The target is a carboxymuconolactone decarboxylase-like domain-containing protein from Gammaproteobacteria.

Target sequence: MSTRLSQQSVYRLVPRLAKHLTALGNLAVDSTLDRTIVHLVNLRVSQINHCCFCQHMHSQEARDDGEHQVRLDVLPAWREAPCFSTQERAALAWAEALTLISQQPSISDDTYQNALTAFGEQGLIDLTAIIVQINSWNRISVGFQFSPDISI

Starting minibinder: DEAYRRVMRLLFMHAGGDNDVDKVDVAIAMLRVDDGPESDAELERARMMRRFLREQIPSLERKGEHDLAAQAREVLAAQ

Predicted complex (target, then binder):
Amino acid sequence: MSTRLSQQSVYRLVPRLAKHLTALGNLAVDSTLDRTIVHLVNLRVSQINHCCFCQHMHSQEARDDGEHQVRLDVLPAWREAPCFSTQERAALAWAEALTLISQQPSISDDTYQNALTAFGEQGLIDLTAIIVQINSWNRISVGFQFSPDISI
Amino acid sequence: DEAYRRVMRLLFMHAGGDNDVDKVDVAIAMLRVDDGPESDAELERARMMRRFLREQIPSLERKGEHDLAAQAREVLAAQ
């Protein structure tokens, strides 16, 4: 059991974290970024950042919205998997690049251009906001050791 | 009902579970943030959080959470 500040205490004490991080996901009705891609990005980023709470939450949200378990099973190996579209692959590549930014001197032009082509200017910025959002939630959740309610 | 379910998931996330007292506490704190104009999505979330607070007040009183119930009433009156 964690002895760090509880999840409720963190967001009660600074509710602007909850409010404004949630607002980063406010997508326009005509956004090129659909919910399937948002779930995949949220889950993949949470896997990279080792956030157990966020992995549990976002895999469940994906399944609740009709996502196939087999796609979630192979998501960490999406480059090898035949079940992700060109648009999904562009989103995942951009998400991984932005998540691992401290580990590389730059992000390749191909990664950027593939995402721009797949989503357009607005869609790319929407995707970037989602990636910033999930990375921020992951940092809080991992830093304070938030635990999912999982029992077997 | 979709908007309400989304807000319930948001409160679950921020409260760290399904404890209704913790969710009320977080919802009150979020509704008290006053830092400028709000988008349609933010206004909808606020409406759903207010609905949740209205539904929870009788339960809070039965649980002896009188201070929290009073805070919920204050937030509802300010709408």

All structures and binding changes here are computed predictions, not laboratory measurements.

The first mutant carries A41V in the binder's third helix, where alanine rests against target N26. Judged against the starting design, its predicted hold on the target is neither firmer nor looser. The binder shifts, and the valine only grazes target D30, so the added bulk seems to find little use. The starting design remains the current lead.

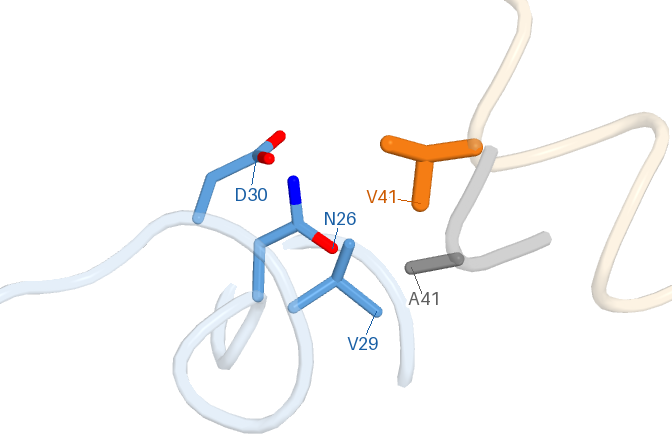
A41V near target N26, V29 and D30, with the old side chain gray, the new one orange and target residues blue. In every panel, a dashed line is a polar contact in that particular model; the text follows the consensus of the predictions, so the two can differ.

The next mutant pairs A41V with neighboring E42D. The alanine contacts target N26, while the glutamate only brushes target K19, A23 and N26. Affinity is expected to rise above that of the current lead. V41 now packs against target N26, and D42 hydrogen bonds to it. Since A41V alone made no difference, the shorter acid likely matters, perhaps together with the valine. Both mutations are carried forward.

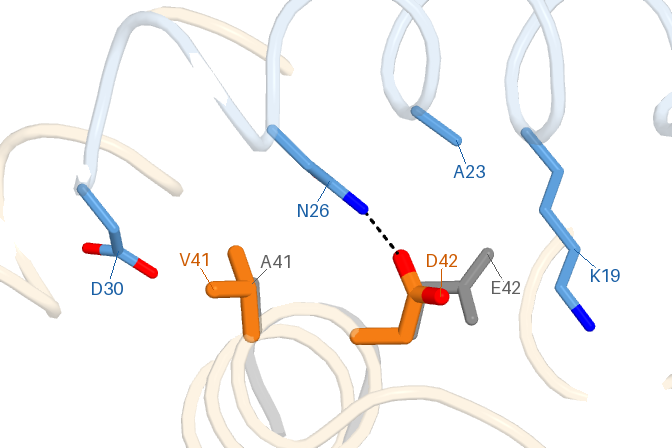
E42D and A41V with target K19, A23, N26 and D30.

A15R and A29V enlarge two alanines, one in the first helix just reaching target Q7 and Q8, the other in the second helix against target P15. With these changes, predicted affinity falls steeply. No reliable bound arrangement emerges. Crowding is plausible, but neither mutation can be singled out, and both are dropped.

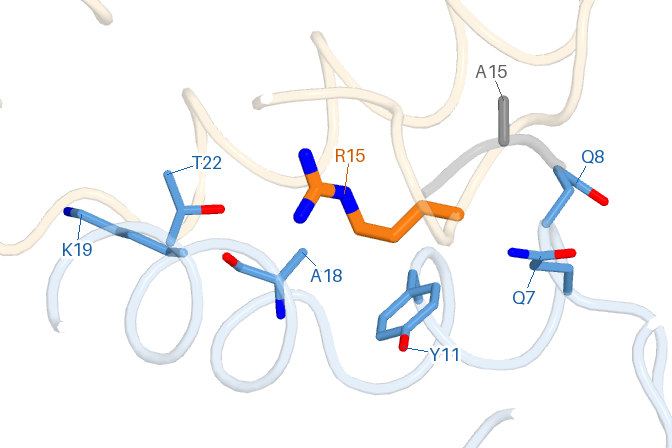
A15R laid onto the earlier pose, near target Q7, Q8, Y11, A18, K19 and T22.

H14R replaces a first-helix histidine that nestles against target Y11, A18 and W137 and hydrogen bonds to W137. With the current lead as the baseline, it sharply lowers computed affinity. The binder has no dependable pose, perhaps because a long, charged side chain cannot simply take over the ring's niche. The lead keeps H14.

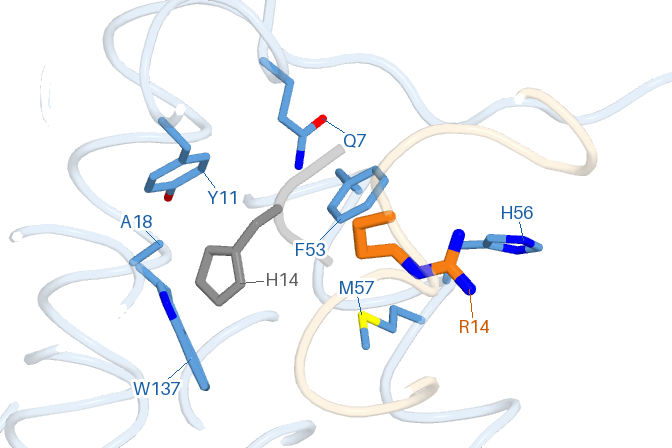
H14R laid onto the earlier pose, near target Y11, A18, M57 and W137.

Another mutant combines H14R with L10W, A15W and the loop mutation P37D. H14 sits as before, L10 contacts target T22, A15 skims target Q7 and Q8, and P37 has no lasting partner. The predicted effect is that binding gets stronger.

The first helix now meets the target differently. W10 lies across target M57, Q60, E61 and D64, while W15 takes over the packing on target T22 and adds a hydrogen bond. R14 contacts target M57 and W137, hydrogen bonds to target H58, and makes a backbone hydrogen bond with target Q7. Binder R6 and R9 form salt bridges with target D65 and D64, respectively, and D37 stays unengaged. Arginine failed alone, so the large tryptophans may reseat the helix in a way that accommodates it, though no single mutation can take the credit. All four enter the current lead.

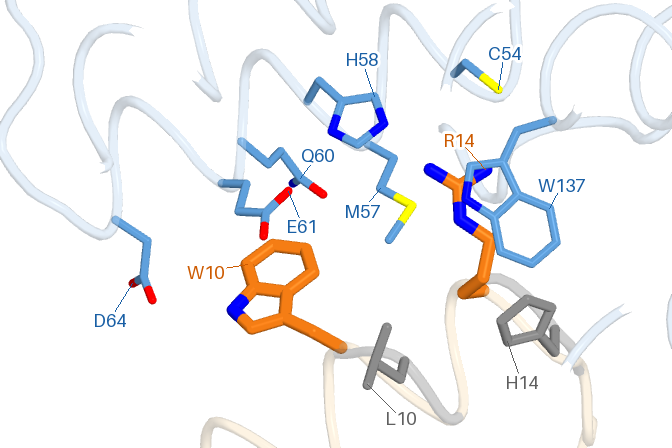
H14R and L10W with target M57, H58, Q60, E61, D64 and W137.

R6Q, L11A, D25E and V41I come next. R6 pairs with target D65 but lies near the like-charged target R35, and L11 grazes target T22. D25, in the second helix, packs and forms a salt bridge with target R12, and V41 contacts target N26. Should these mutations be made, recognition of the target is predicted to deteriorate badly. Both salt bridges disappear, although E25 hydrogen bonds to target Q8. A11 loses touch, I41 keeps its contact, and W10 leaves target M57 and Q60. The lost charge pairs are a likely cause, and the set is discarded.

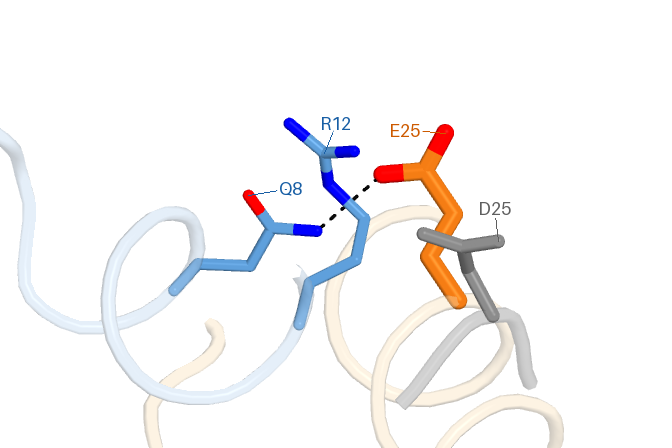
D25E with target Q8 and R12.

V33A, D35L, V41I and R45Q alter the third helix and the loop before it. V33 packs against target P15, R16 and K19, with a backbone hydrogen bond to K19. D35 forms a salt bridge with target K19 and a hydrogen bond with target H20. V41 and R45 both meet target N26, and R45 also lies on target T22. Against the current lead, the predicted hold is far looser. No credible pose remains, possibly because so much packing and polar bonding is disturbed at once. None is kept.

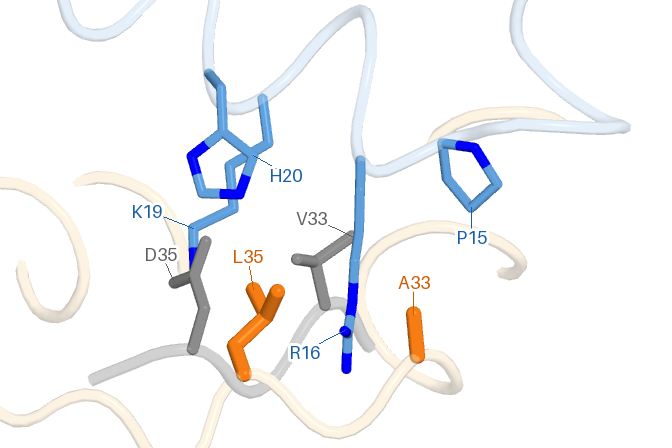
V33A and D35L with target P15, R16, K19 and H20.

D25E is then tried alone, lengthening the acid paired with target R12 by one carbon. Affinity is expected to sink far below that of the current lead. Glutamate still touches target R12 and hydrogen bonds to target Q8, but the salt bridge is gone, as are those of binder R6 and R9. The extra length apparently misplaces the charge, with effects reaching the first helix. D25 stays.

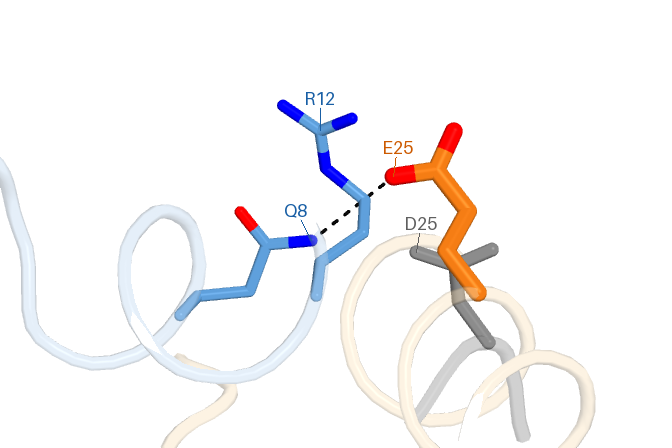
The single mutation D25E beside target Q8 and R12.

The following mutant carries R9Y, W10Y, R14H and D37L. R9 pairs with target D64, W10 and R14 cover the patch around target M57, and D37 has no steady contact. Modified this way, the binder loses much of its predicted affinity and finds no convincing pose. Histidine served at position 14 in earlier leads, which suggests that its fit depends on its neighbors, though the mutations cannot be separated here. The current lead stands.

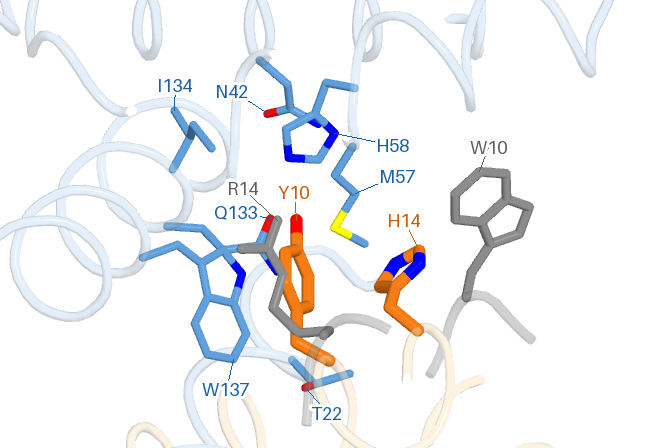
R14H and W10Y laid onto the earlier pose, near target T22, M57, H58 and W137.

D42E and R45M change two third-helix residues that hydrogen bond to target N26, with R45 also packing on target T22. Relative to the current lead, the pair lowers computed affinity. E42 turns to target K19, H20 and A23, and M45 lies on target K19 and T22. Both hydrogen bonds to target N26 vanish and W10 loses much of its packing, which the new contacts apparently cannot offset. Neither mutation is retained.

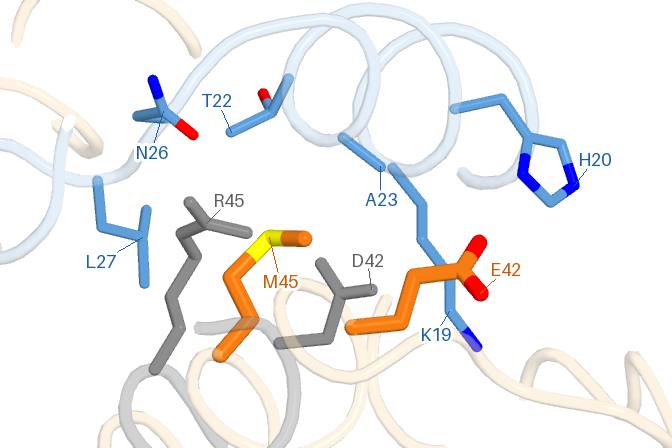
R45M and D42E with target K19, H20, T22, A23 and N26.

R9H, D22E, D25L and D35L are tested together. D22, in the second helix, rests on target Q8, while R9, D25 and D35 form salt bridges with target D64, R12 and K19, respectively. The predicted effect is much weaker binding. E22 keeps its contact and L35 packs against target K19 and H20, but H9 disengages and L25 hardly reaches target R12. Greasy side chains seem to be poor substitutes for charge pairs here, and the mutant is set aside.

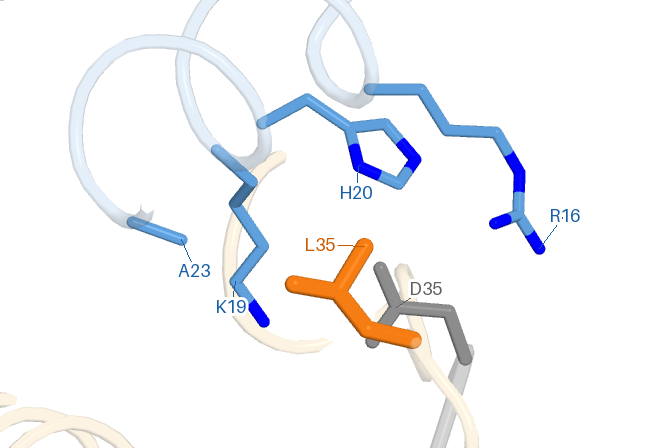
D35L with target R16, K19, H20 and A23.

W15Y shrinks the ring that packs against and hydrogen bonds to target T22. Should it be made, predicted recognition will deteriorate greatly. Tyrosine keeps the hydrogen bond but packs on target A18 instead. Meanwhile W10 slips from target M57 and Q60 toward T22, and R6 loses its salt bridge. Tryptophan's bulk may be what holds the first helix in position, so W15 remains.

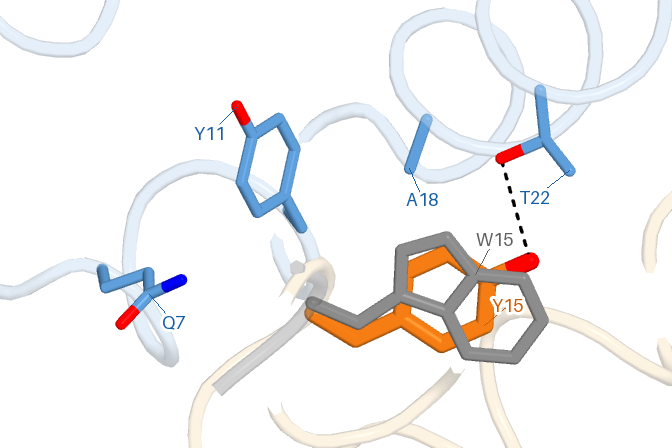
W15Y with target Q7, Y11, A18 and T22.

M30K, D35S, S39N and D42K run from the second helix to the third. M30 lies on target P15, A18 and K19, D35 engages target K19 and H20, and S39 and D42 hydrogen bond to target N26. Judged against the current lead, the modelled hold is far looser, with no trustworthy pose. Removing acids and adding lysines near target K19 could cause repulsion, though the culprit is unresolved. All four are dropped.

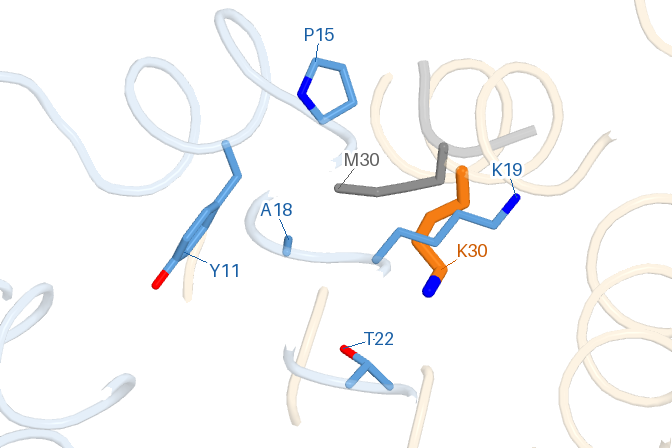
M30K laid onto the earlier pose, near target Y11, P15, A18, K19 and T22.

V33F puts an aromatic ring in place of the loop valine tucked against target P15, R16 and K19. Predicted affinity sinks well below that of the current lead. The complex has no well-defined arrangement, suggesting that this spot lacks room for phenylalanine. V33 is kept.

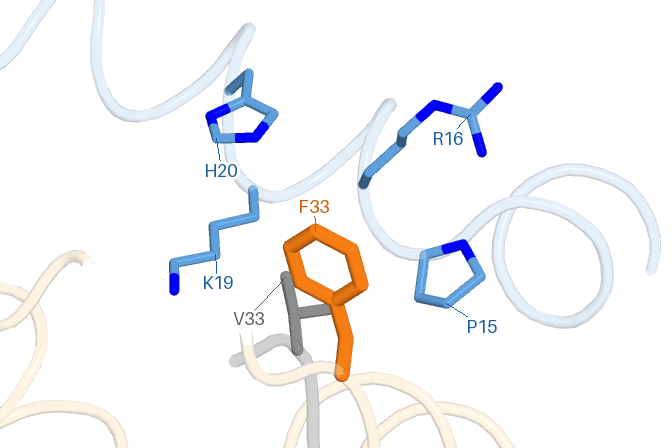
V33F with target P15, R16, K19 and H20.

M13Y replaces a first-helix methionine that packs on target M57 and makes a backbone hydrogen bond with target Q7. Through this change, predicted affinity rises. Tyrosine preserves both contacts, adds packing on target F53 and D149, and hydrogen bonds to target H56 and the backbone of D149. A ring with a polar tip seems well suited to a site that offers both nonpolar surface and hydrogen bond partners. The mutant becomes the current lead, even though binder D18 now sits near the like-charged target D149.

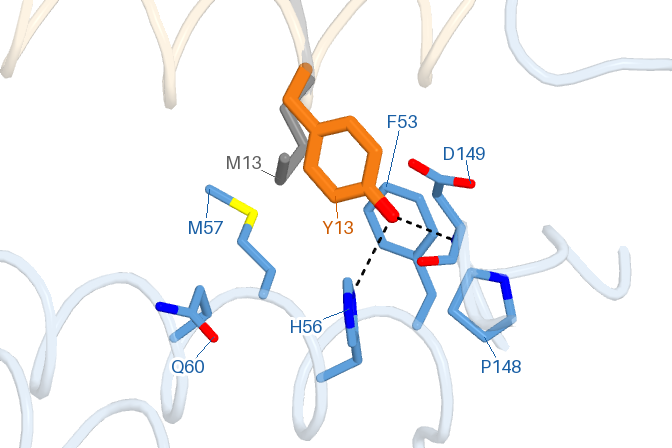
M13Y with target F53, H56, M57, Q60, P148 and D149.

D25E is tried in this background, where the aspartate hydrogen bonds to target Q8 as well as packing and pairing with target R12. With the current lead as the baseline, it greatly lowers computed affinity. Glutamate keeps only the bond to target Q8, which again points to the shorter acid being the better match for target R12. The lead retains D25.

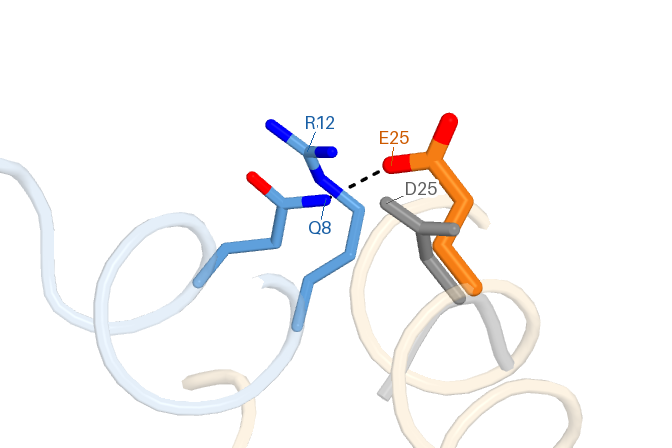
D25E in the Y13 background, with target Q8 and R12.

R9E, G17P, D22T and A29P make up another mutant. R9 pairs with target D64, the loop residue G17 brushes target Q7, D22 contacts target Q8, and A29 lies against target R12 and P15. The predicted effect is far weaker binding. No reliable pose is found. E9 would face another acid, and the prolines could strain the loop and break the second helix, but their separate effects are unknown. None is adopted.

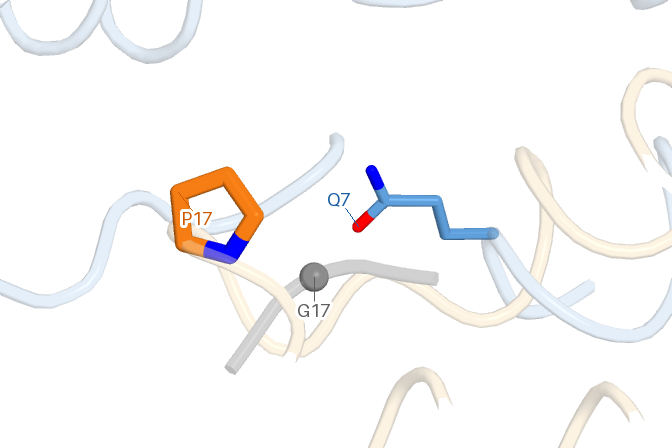
G17P laid onto the earlier pose, near target Q7.

The best design overall carries L10W, M13Y, H14R, A15W, P37D, A41V and E42D. It has a confidently modelled interface and is predicted to bind far better than the starting design.

Final sequence: DEAYRRVMRWLFYRWGGDNDVDKVDVAIAMLRVDDGDESDVDLERARMMRRFLREQIPSLERKGEHDLAAQAREVLAAQ

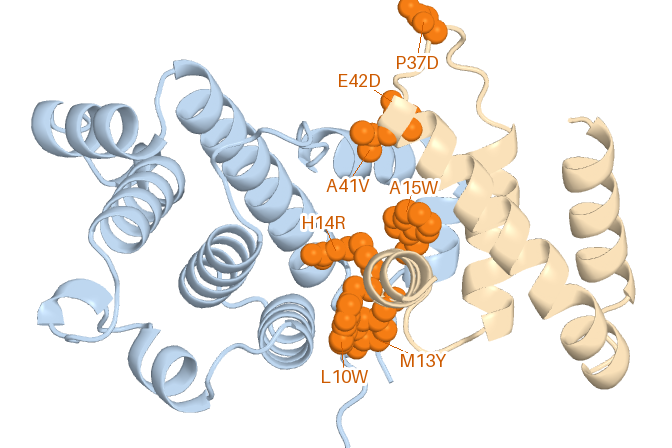
The final complex, with the target pale blue, the binder pale orange and side chains that differ from the start as orange spheres.

For this target, the predictions favor large side chains on the binder's first helix. W10, Y13 and R14 gather around target M57, each adding hydrogen bonds, and W15 covers target T22. Arginine at position 14 is favored only in the company of the other changes made with it. Around this core, the preferred designs match charges: binder R6 and R9 with target D65 and D64, and binder D25, D35 and E38 with target R12 and K19. Compact A29 and V33 fit against target P15, M30 covers target A18 and K19, and V41, D42 and R45 surround target N26.

The predictions argue against lengthening D25, enlarging V33 to phenylalanine or shrinking W15 to tyrosine, each of which is costly alone. With less certainty, since these changes came in groups, they also disfavor giving up salt bridges or the hydrogen bonds to target N26, adding positive charge near target K19, and placing prolines in or just before the second helix.